The target is an acyl-homoserine-lactone synthase from Sphingomonadaceae.

Target sequence: MIHITHGYALGDRAAATMFADRKRLFVDEMGWDVPVVADRYEIDQYDGPDATYIIARDADGDHIGSLRLLPTLGPHILGDLFPMLTGGAVPRGAAIREATRLCLPTRFDAAERTLLRNRLISAMVDHALDAGITTLTGVVSRAFRDKLMRMGWRGTPLGPPAPIGEMELAAFRIEIDAATPALLAATGIYVPATITAAAPVAVAA

Starting antibody Fv, numbered sequentially along each chain: VH: QVQLVQSGAEVKKPGASVKVSCKASGYDFLYDFLHWVRQAPGQGLEWMGEIEPSDNEQNYNEKFKSRVTMTRDTSTSTVYMELSSLRSEDTAVYYCARSEVLFHFDLWGQGTTVTVSS VL: DIQMTQSPSSLSASVGDRVTITCRASQGIYFFLAWYQQKPGKAPKLLIYSTKNLHTGVPSRFSGSGSGTDFTFTISSLQPEDIATYYCQQFKYTPLTFGQGTKLEIK

Modelled complex:
Amino acid sequence: MIHITHGYALGDRAAATMFADRKRLFVDEMGWDVPVVADRYEIDQYDGPDATYIIARDADGDHIGSLRLLPTLGPHILGDLFPMLTGGAVPRGAAIREATRLCLPTRFDAAERTLLRNRLISAMVDHALDAGITTLTGVVSRAFRDKLMRMGWRGTPLGPPAPIGEMELAAFRIEIDAATPALLAATGIYVPATITAAAPVAVAA
Amino acid sequence: QVQLVQSGAEVKKPGASVKVSCKASGYDFLYDFLHWVRQAPGQGLEWMGEIEPSDNEQNYNEKFKSRVTMTRDTSTSTVYMELSSLRSEDTAVYYCARSEVLFHFDLWGQGTTVTVSS
Amino acid sequence: DIQMTQSPSSLSASVGDRVTITCRASQGIYFFLAWYQQKPGKAPKLLIYSTKNLHTGVPSRFSGSGSGTDFTFTISSLQPEDIATYYCQQFKYTPLTFGQGTKLEIK
Repeated sequence: MIHITHGYALGDRAAATMFADRKRLFVDEMGWDVPVVADRYEIDQYDGPDATYIIARDADGDHIGSLRLLPTLGPHILGDLFPMLTGGAVPRGAAIREATRLCLPTRFDAAERTLLRNRLISAMVDHALDAGITTLTGVVSRAFRDKLMRMGWRGTPLGPPAPIGEMELAAFRIEIDAATPALLAATGIYVPATITAAAPVAVAA
Repeated sequence: QVQLVQSGAEVKKPGASVKVSCKASGYDFLYDFLHWVRQAPGQGLEWMGEIEPSDNEQNYNEKFKSRVTMTRDTSTSTVYMELSSLRSEDTAVYYCARSEVLFHFDLWGQGTTVTVSS
Repeated sequence: DIQMTQSPSSLSASVGDRVTITCRASQGIYFFLAWYQQKPGKAPKLLIYSTKNLHTGVPSRFSGSGSGTDFTFTISSLQPEDIATYYCQQFKYTPLTFGQGTKLEIK
């Protein structure tokens, strides 16, 4: 079951287990040099009331997969940390969101993670259409940007890949409109999901 | 109203144990963390550990790990901290405190004075 | 364990003065720092979380700044009710650790 929230609620089980899964994936397994609370939760400076979270939960309410959307008129990863990936022309606008922190926990097998990825991407597109978001941007590995470009939607590299630390990162933009679900369906990505909007959430403490 | 209410003051001899309770009310007890922080007379604050009541998982400061046990009773919304093999250096005010996933403490109990004297 | 070193250990200031307290971590803690006020015989009270964010109900004369290892807490115009001991606390690493405290008095 997929939920979309603005910010995260204090004491929300899905949020707590999401931050724990982000730590396991991005820090323990992938070795990212990112902030961690109490050696347990991956929470960075962009987590808070301005973020939108798309969270898949199991029947017990525990996180099983997620991604985060950030506004581009404020602080965000591409603009603050990796503007060199665009030659300095970072996309910014009220209808532009940065997709970040796609978390697909490795306790699930590869087929399960692929289905979950497709469900999260589909929920993100449906949300964008409903919210008037016309552009998604992001910073990912070169390999994952190549996958995104092959999904059928209208994606464009924002610049060449660049080595940053031990990673090779690349920036992208994706135009979202009414044709996007059909474009993703043609490549087997689009999966209609049941989306339950959560109640507005409190600002993180 | 949101509050943490602790048990009353204790006087113990060296070598004994003490068990302090912390009762939560006015919020969802299961999904926040409860921490124990102590303060010796005239001294600063020292974190002892935490418990997550929903899954009964504890994480102790290594300094106390061999002597501290934290438990909870979900039916009464109460957490307990037991400190064994007491020494005079354990004389302190013991606080329970709440956090969420960011481990800053937005709600504190009133404190429980534990005096260890020979 | 991460050592948190506050400076000064005590200070006296007059009402209306700007007061600055510093807190230094023995290694980088990013922005995971909180400030507390403690009055005698009372539990600590959260003032600032995540370096610069005021907790609900905290007057705007309190502020925080810094990053990494060096953090600053400021009272822009000291009031009589601000007599207390102030603590910083890091929450990046376990065990969670506090500074030694700064005792603030009115001249």

All structures and outcomes here are predictions from a computational model, and real binding may differ.

In round 1, VH Leu102→Lys with VH His104→Tyr is predicted to be harmful. Leu102 rests against target Ile43 in the starting design, while His104 makes no stable contact. The variant cannot be placed reliably on the target. A charged lysine may suit the nonpolar Ile43 poorly, although the two replacements are not separated. The starting design remains the current lead.

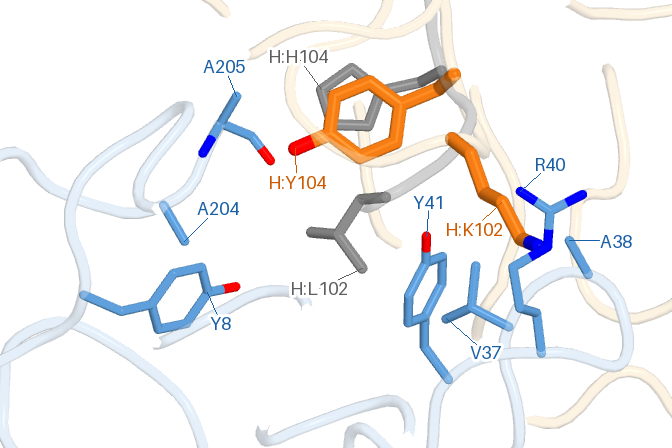
VH Leu102→Lys and His104→Tyr, overlaid on the earlier pose near target Val37, Ala38 and Tyr41, with old side chains gray, new ones orange and target residues blue. Only one of the repeated predictions is pictured each time, with dashes for its possible hydrogen bonds; only those that persist from model to model count as bonds in the text.

Round 2 combines VH Ser54→Arg and VL Phe91→Tyr for a predicted gain. Arg54 lies against target Arg13, where serine had no lasting contact, and Tyr91 preserves the backbone hydrogen bond to target Ala38. Arginines can stack despite their like charges, which may help here, but neither replacement can be credited alone. Both enter the current lead.

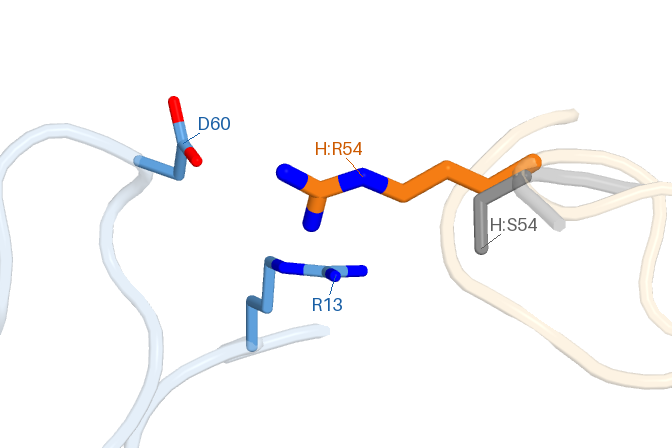
VH Ser54→Arg with target Arg13 and Asp60.

VL Tyr91→Thr, in round 3, is predicted to diminish binding sharply and is discarded. The model finds no dependable binding arrangement. Threonine could in principle make the same backbone bond to target Ala38, so the aromatic ring probably has a structural role, perhaps supporting the CDR-L3 loop.

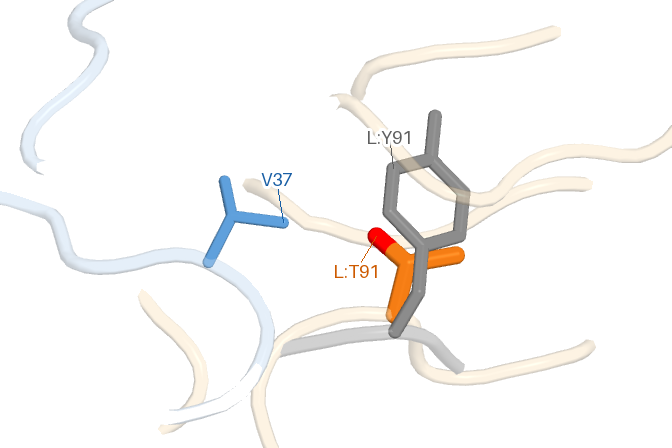
VL Tyr91→Thr beside target Val37.

Round 4 introduces VL Phe32→Leu, which comes out ahead in the prediction and is kept. Phenylalanine spans target Pro35, Val36 and Val37, whereas leucine touches only Val37. Around it, VL Phe31 picks up target Pro35, and VH Phe103 trades target Tyr41 for Val37. The smaller hydrophobic side chain may let its neighbours settle more closely around this target loop.

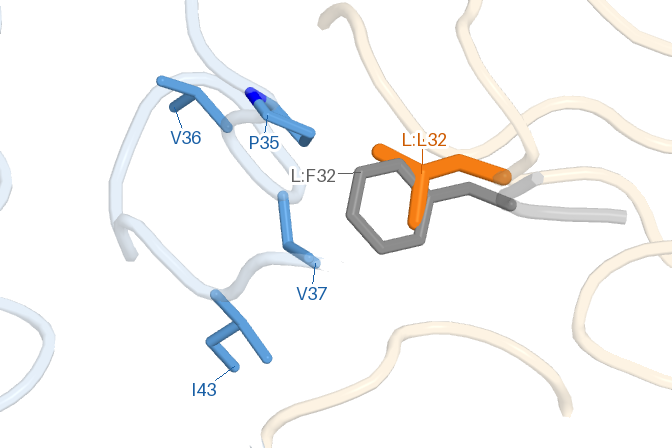
VL Phe32→Leu with target Pro35, Val36, Val37 and Ile43.

In round 5, VH Phe33→Tyr with VH Glu100→Asp is predicted to be harmless, though without benefit. Tyr33 keeps the ring contact with target Tyr41 and adds a hydrogen bond to it, while Asp100 touches target Leu10 as glutamate did. The new bond may merely replace bonds to water, or the two changes may offset each other. The current lead is unchanged.

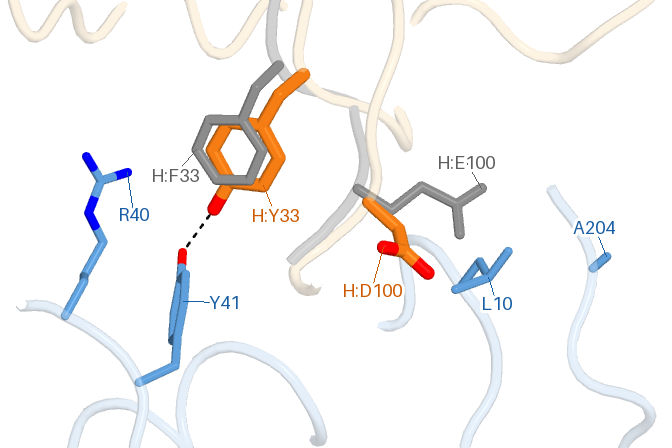
VH Phe33→Tyr and Glu100→Asp with target Leu10, Arg40 and Tyr41.

Round 6, VH Tyr31→Phe with VL Tyr91→Leu, gives a large predicted loss and is set aside. In the current lead, Tyr31 sits against target Gly11 and Tyr91 bonds to the backbone of target Ala38. The variant's position is uncertain. The result fits the need for a ring at VL 91 suggested by round 3, though loss of the Tyr31 hydroxyl could contribute.

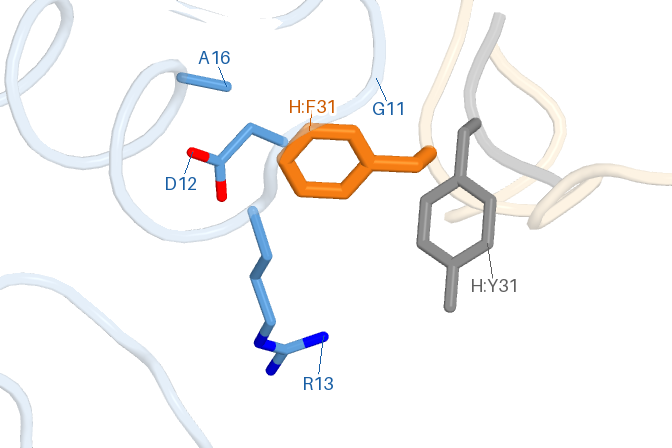
VH Tyr31→Phe with target Gly11, Asp12, Arg13 and Ala16.

With VH Val101→Trp and VH Phe103→Asp, round 7 falls far behind in the prediction. Val101 fits among target Ala16, Tyr41 and Ile43, and Phe103 covers target Val37 and Ala38. No reliable complex emerges after the changes. Tryptophan may be too bulky, and aspartate brings charge to a nonpolar patch, so either could be responsible. Neither is retained.

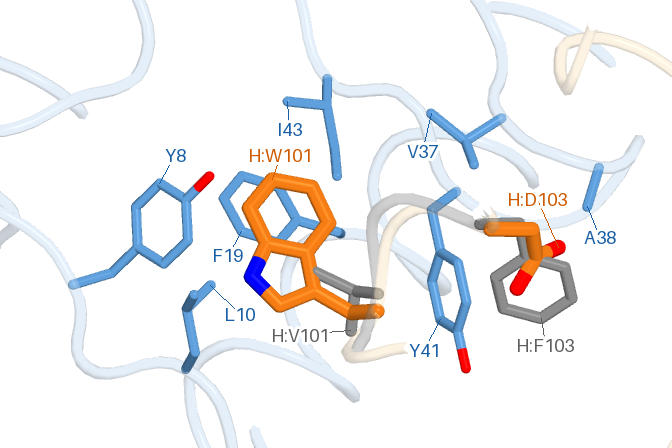
VH Val101→Trp and Phe103→Asp, overlaid on the earlier pose near target Phe19, Val37, Ala38, Tyr41 and Ile43.

Round 8 pairs VH Val101→Leu with VL Tyr30→Leu, is predicted to be very harmful, and is dropped. Leu101 reaches target Tyr8 and Phe19 but gives up Ile43, and VH Phe103 regains target Tyr41. Tyr30 had hydrogen bonded to target Asp33 and the Val34 backbone while lying against Val34 and Pro35. Leu30 keeps only the Pro35 contact. The missing polar bonds are a plausible cause, although a poorer fit at VH 101 is also possible.

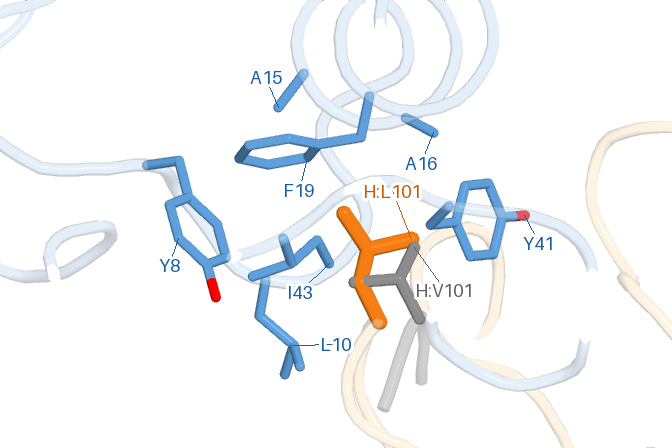
VH Val101→Leu with target Tyr8, Ala16, Phe19, Tyr41 and Ile43.

In round 9, VH Phe103→Leu with VL Leu32→Met brings a steep predicted loss, leaving the current lead in place. Both original residues meet target Val37, with Phe103 also touching Ala38, and the model cannot dock the variant with confidence. Since both replacements are hydrophobic, this patch seems to depend on shape as well as nonpolar character.

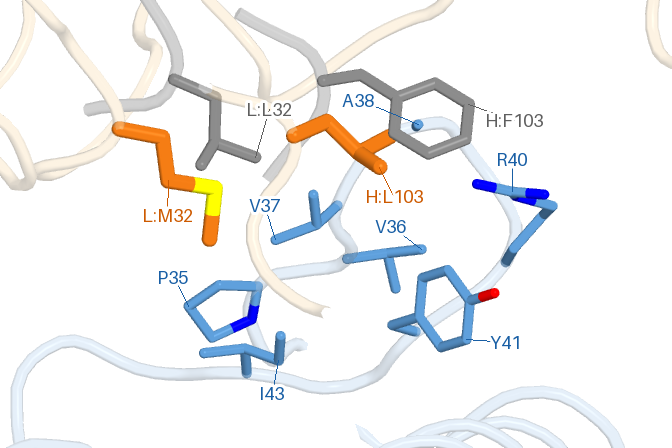
VL Leu32→Met and VH Phe103→Leu with target Pro35, Val37, Ala38 and Tyr41.

VH Glu100→Asn and VH Leu102→Pro, in round 10, are together predicted to diminish binding greatly and are not adopted. The original residues contact target Leu10 and Ile43, respectively, but the variant has no well-defined placement. Proline restricts the backbone and may distort CDR-H3, while asparagine removes a charge that round 5 had preserved.

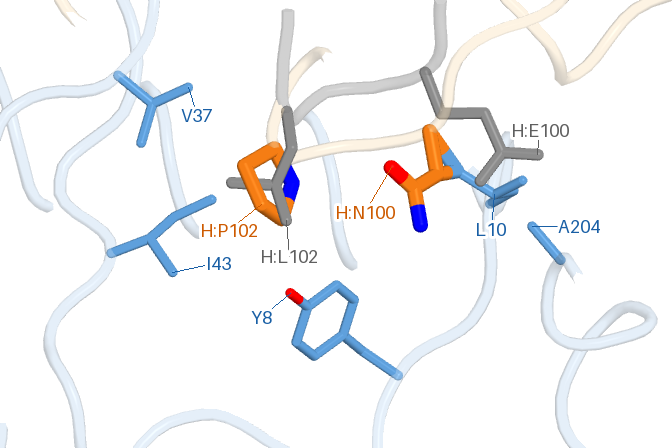
VH Leu102→Pro and Glu100→Asn with target Tyr8, Leu10, Val37 and Ile43.

Round 11 combines VH His104→Tyr with VL Lys92→His and is predicted to boost binding. His92 retains lysine's backbone bonds to target Ala38 and Asp39, and additionally lies against Val36 and hydrogen bonds to its backbone. Tyr104, like the histidine before it, has no persistent target contact. His92 is thus the likelier contributor, though it is not tested alone, and Lys102 now looks the likelier problem in round 1. Both replacements join the current lead.

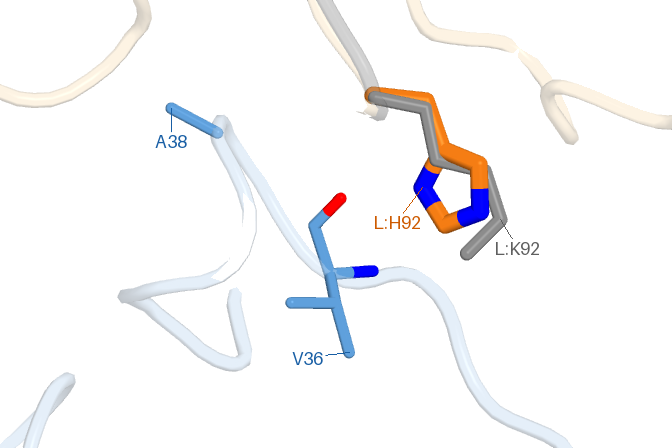
VL Lys92→His with target Val36 and Ala38.

In round 12, VL His92→Tyr comes out far behind in the prediction, so histidine stays. Tyrosine keeps the backbone bond to target Ala38 but loses the Val36 contacts and the bond to Asp39. Nearby VL Thr94 also loses its hydrogen bonds to target Asp39. The larger ring apparently shifts CDR-L3 away from its close pairing with the target loop.

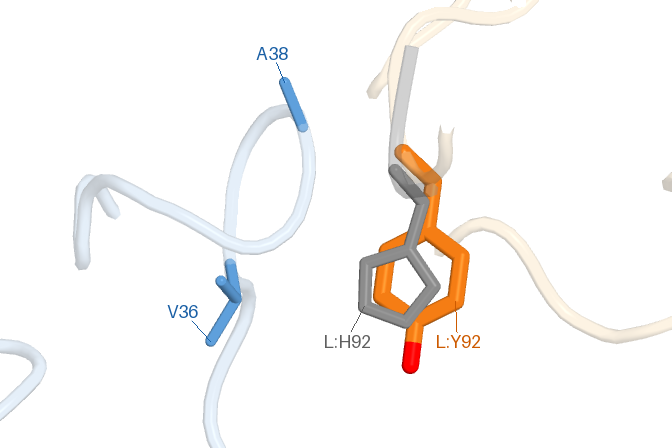
VL His92→Tyr with target Val36 and Ala38.

A large predicted loss follows VH Phe103→Trp with VL His92→Leu in round 13, and both are discarded. The binding geometry becomes uncertain. Leucine cannot supply a side-chain hydrogen bond to target Val36, and tryptophan may crowd target Val37 and Ala38, where phenylalanine had fitted. Their separate effects are unknown.

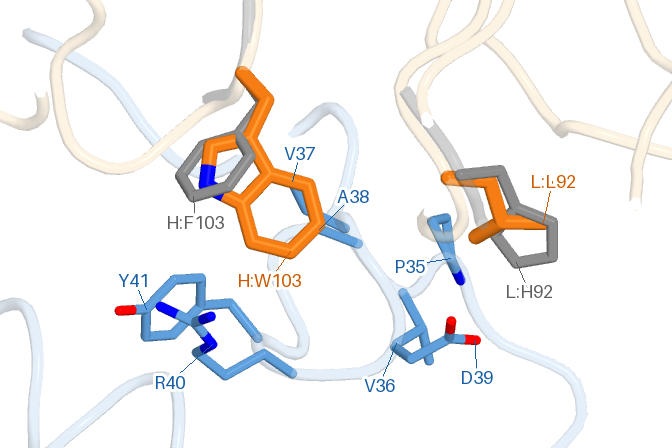
VL His92→Leu and VH Phe103→Trp, overlaid on the earlier pose near target Val36, Val37, Ala38 and Asp39.

Round 14, VL Tyr30→Gly with VL Tyr91→Phe, is predicted to be strongly harmful and is not carried forward. Glycine forfeits the hydrogen bonds and packing that Tyr30 makes along target Asp33, Val34 and Pro35. Phe91 still bonds to the backbone of target Ala38, as in the starting design. Together with round 8, this points toward Tyr30 as an anchor, without excluding a role for the Tyr91 hydroxyl.

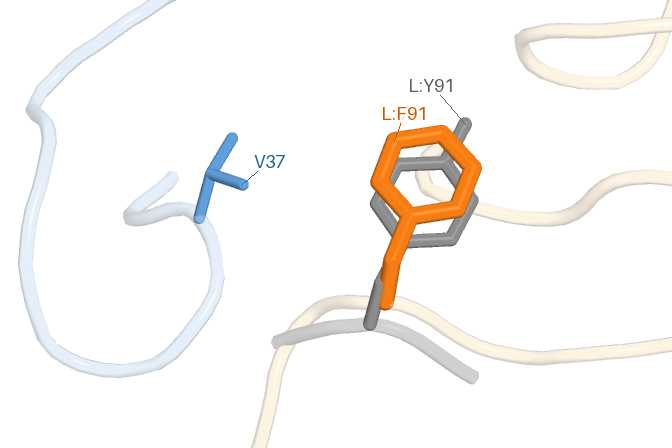
VL Tyr91→Phe beside target Val37.

In round 15, VH Asp32→Phe with VL Tyr93→Lys is predicted to be helpful, and the variant becomes the current lead. Lys93 rests against target Asp39, which tyrosine only grazed. Their opposite charges may be favorable, although no salt bridge is seen. Neither residue at VH 32 holds a stable target contact, so the contacts cannot explain any contribution from that replacement.

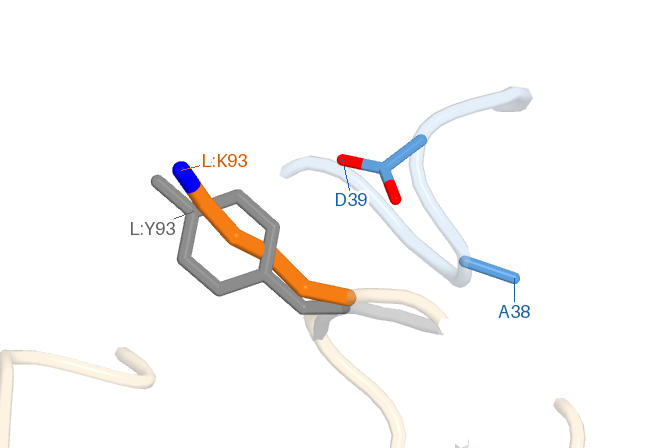
VL Tyr93→Lys with target Ala38 and Asp39.

The round 15 design is the best overall, with a confidently modelled interface and a large predicted gain over the start. It carries VH Asp32→Phe, Ser54→Arg and His104→Tyr, and VL Phe32→Leu, Phe91→Tyr, Lys92→His and Tyr93→Lys.

Final sequences: VH: QVQLVQSGAEVKKPGASVKVSCKASGYDFLYFFLHWVRQAPGQGLEWMGEIEPRDNEQNYNEKFKSRVTMTRDTSTSTVYMELSSLRSEDTAVYYCARSEVLFYFDLWGQGTTVTVSS VL: DIQMTQSPSSLSASVGDRVTITCRASQGIYFLLAWYQQKPGKAPKLLIYSTKNLHTGVPSRFSGSGSGTDFTFTISSLQPEDIATYYCQQYHKTPLTFGQGTKLEIK

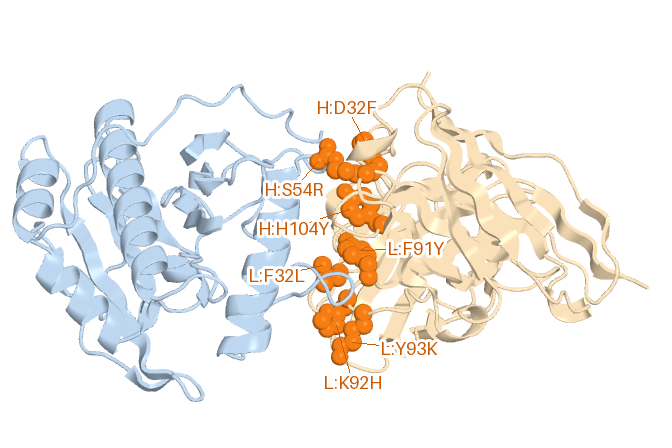
The final complex, with the target pale blue, the binder pale orange and side chains that differ from the start shown as orange spheres.

Against this target, the predictions favor a close fit along its loop from Asp33 to Asp39. VL Tyr30 provides a ring and hydrogen bonding at one end. At the other, an aromatic residue at VL 91, the compact polar His92 and Thr94 hold the hydrogen bonds to target Val36, Ala38 and Asp39, with VL Lys93 alongside.

The predictions also favor hydrophobic side chains of particular sizes: VL Leu32 and VH Phe103 at target Val37, VH Leu102 at target Ile43, and the small VH Val101 among target Ala16, Phe19, Tyr41 and Ile43. Either phenylalanine or tyrosine at VH 33 appears to suit target Tyr41. In the final model, VH Glu50 and Asp55 form salt bridges with target Arg40 and Arg13, respectively, though neither binder position is varied.

The predictions argue against threonine at VL 91 and tyrosine at VL 92. Less directly, because the evidence comes from paired replacements, they also disfavor removing VL Tyr30 or putting charge, proline or differently sized side chains into the hydrophobic tip of CDR-H3.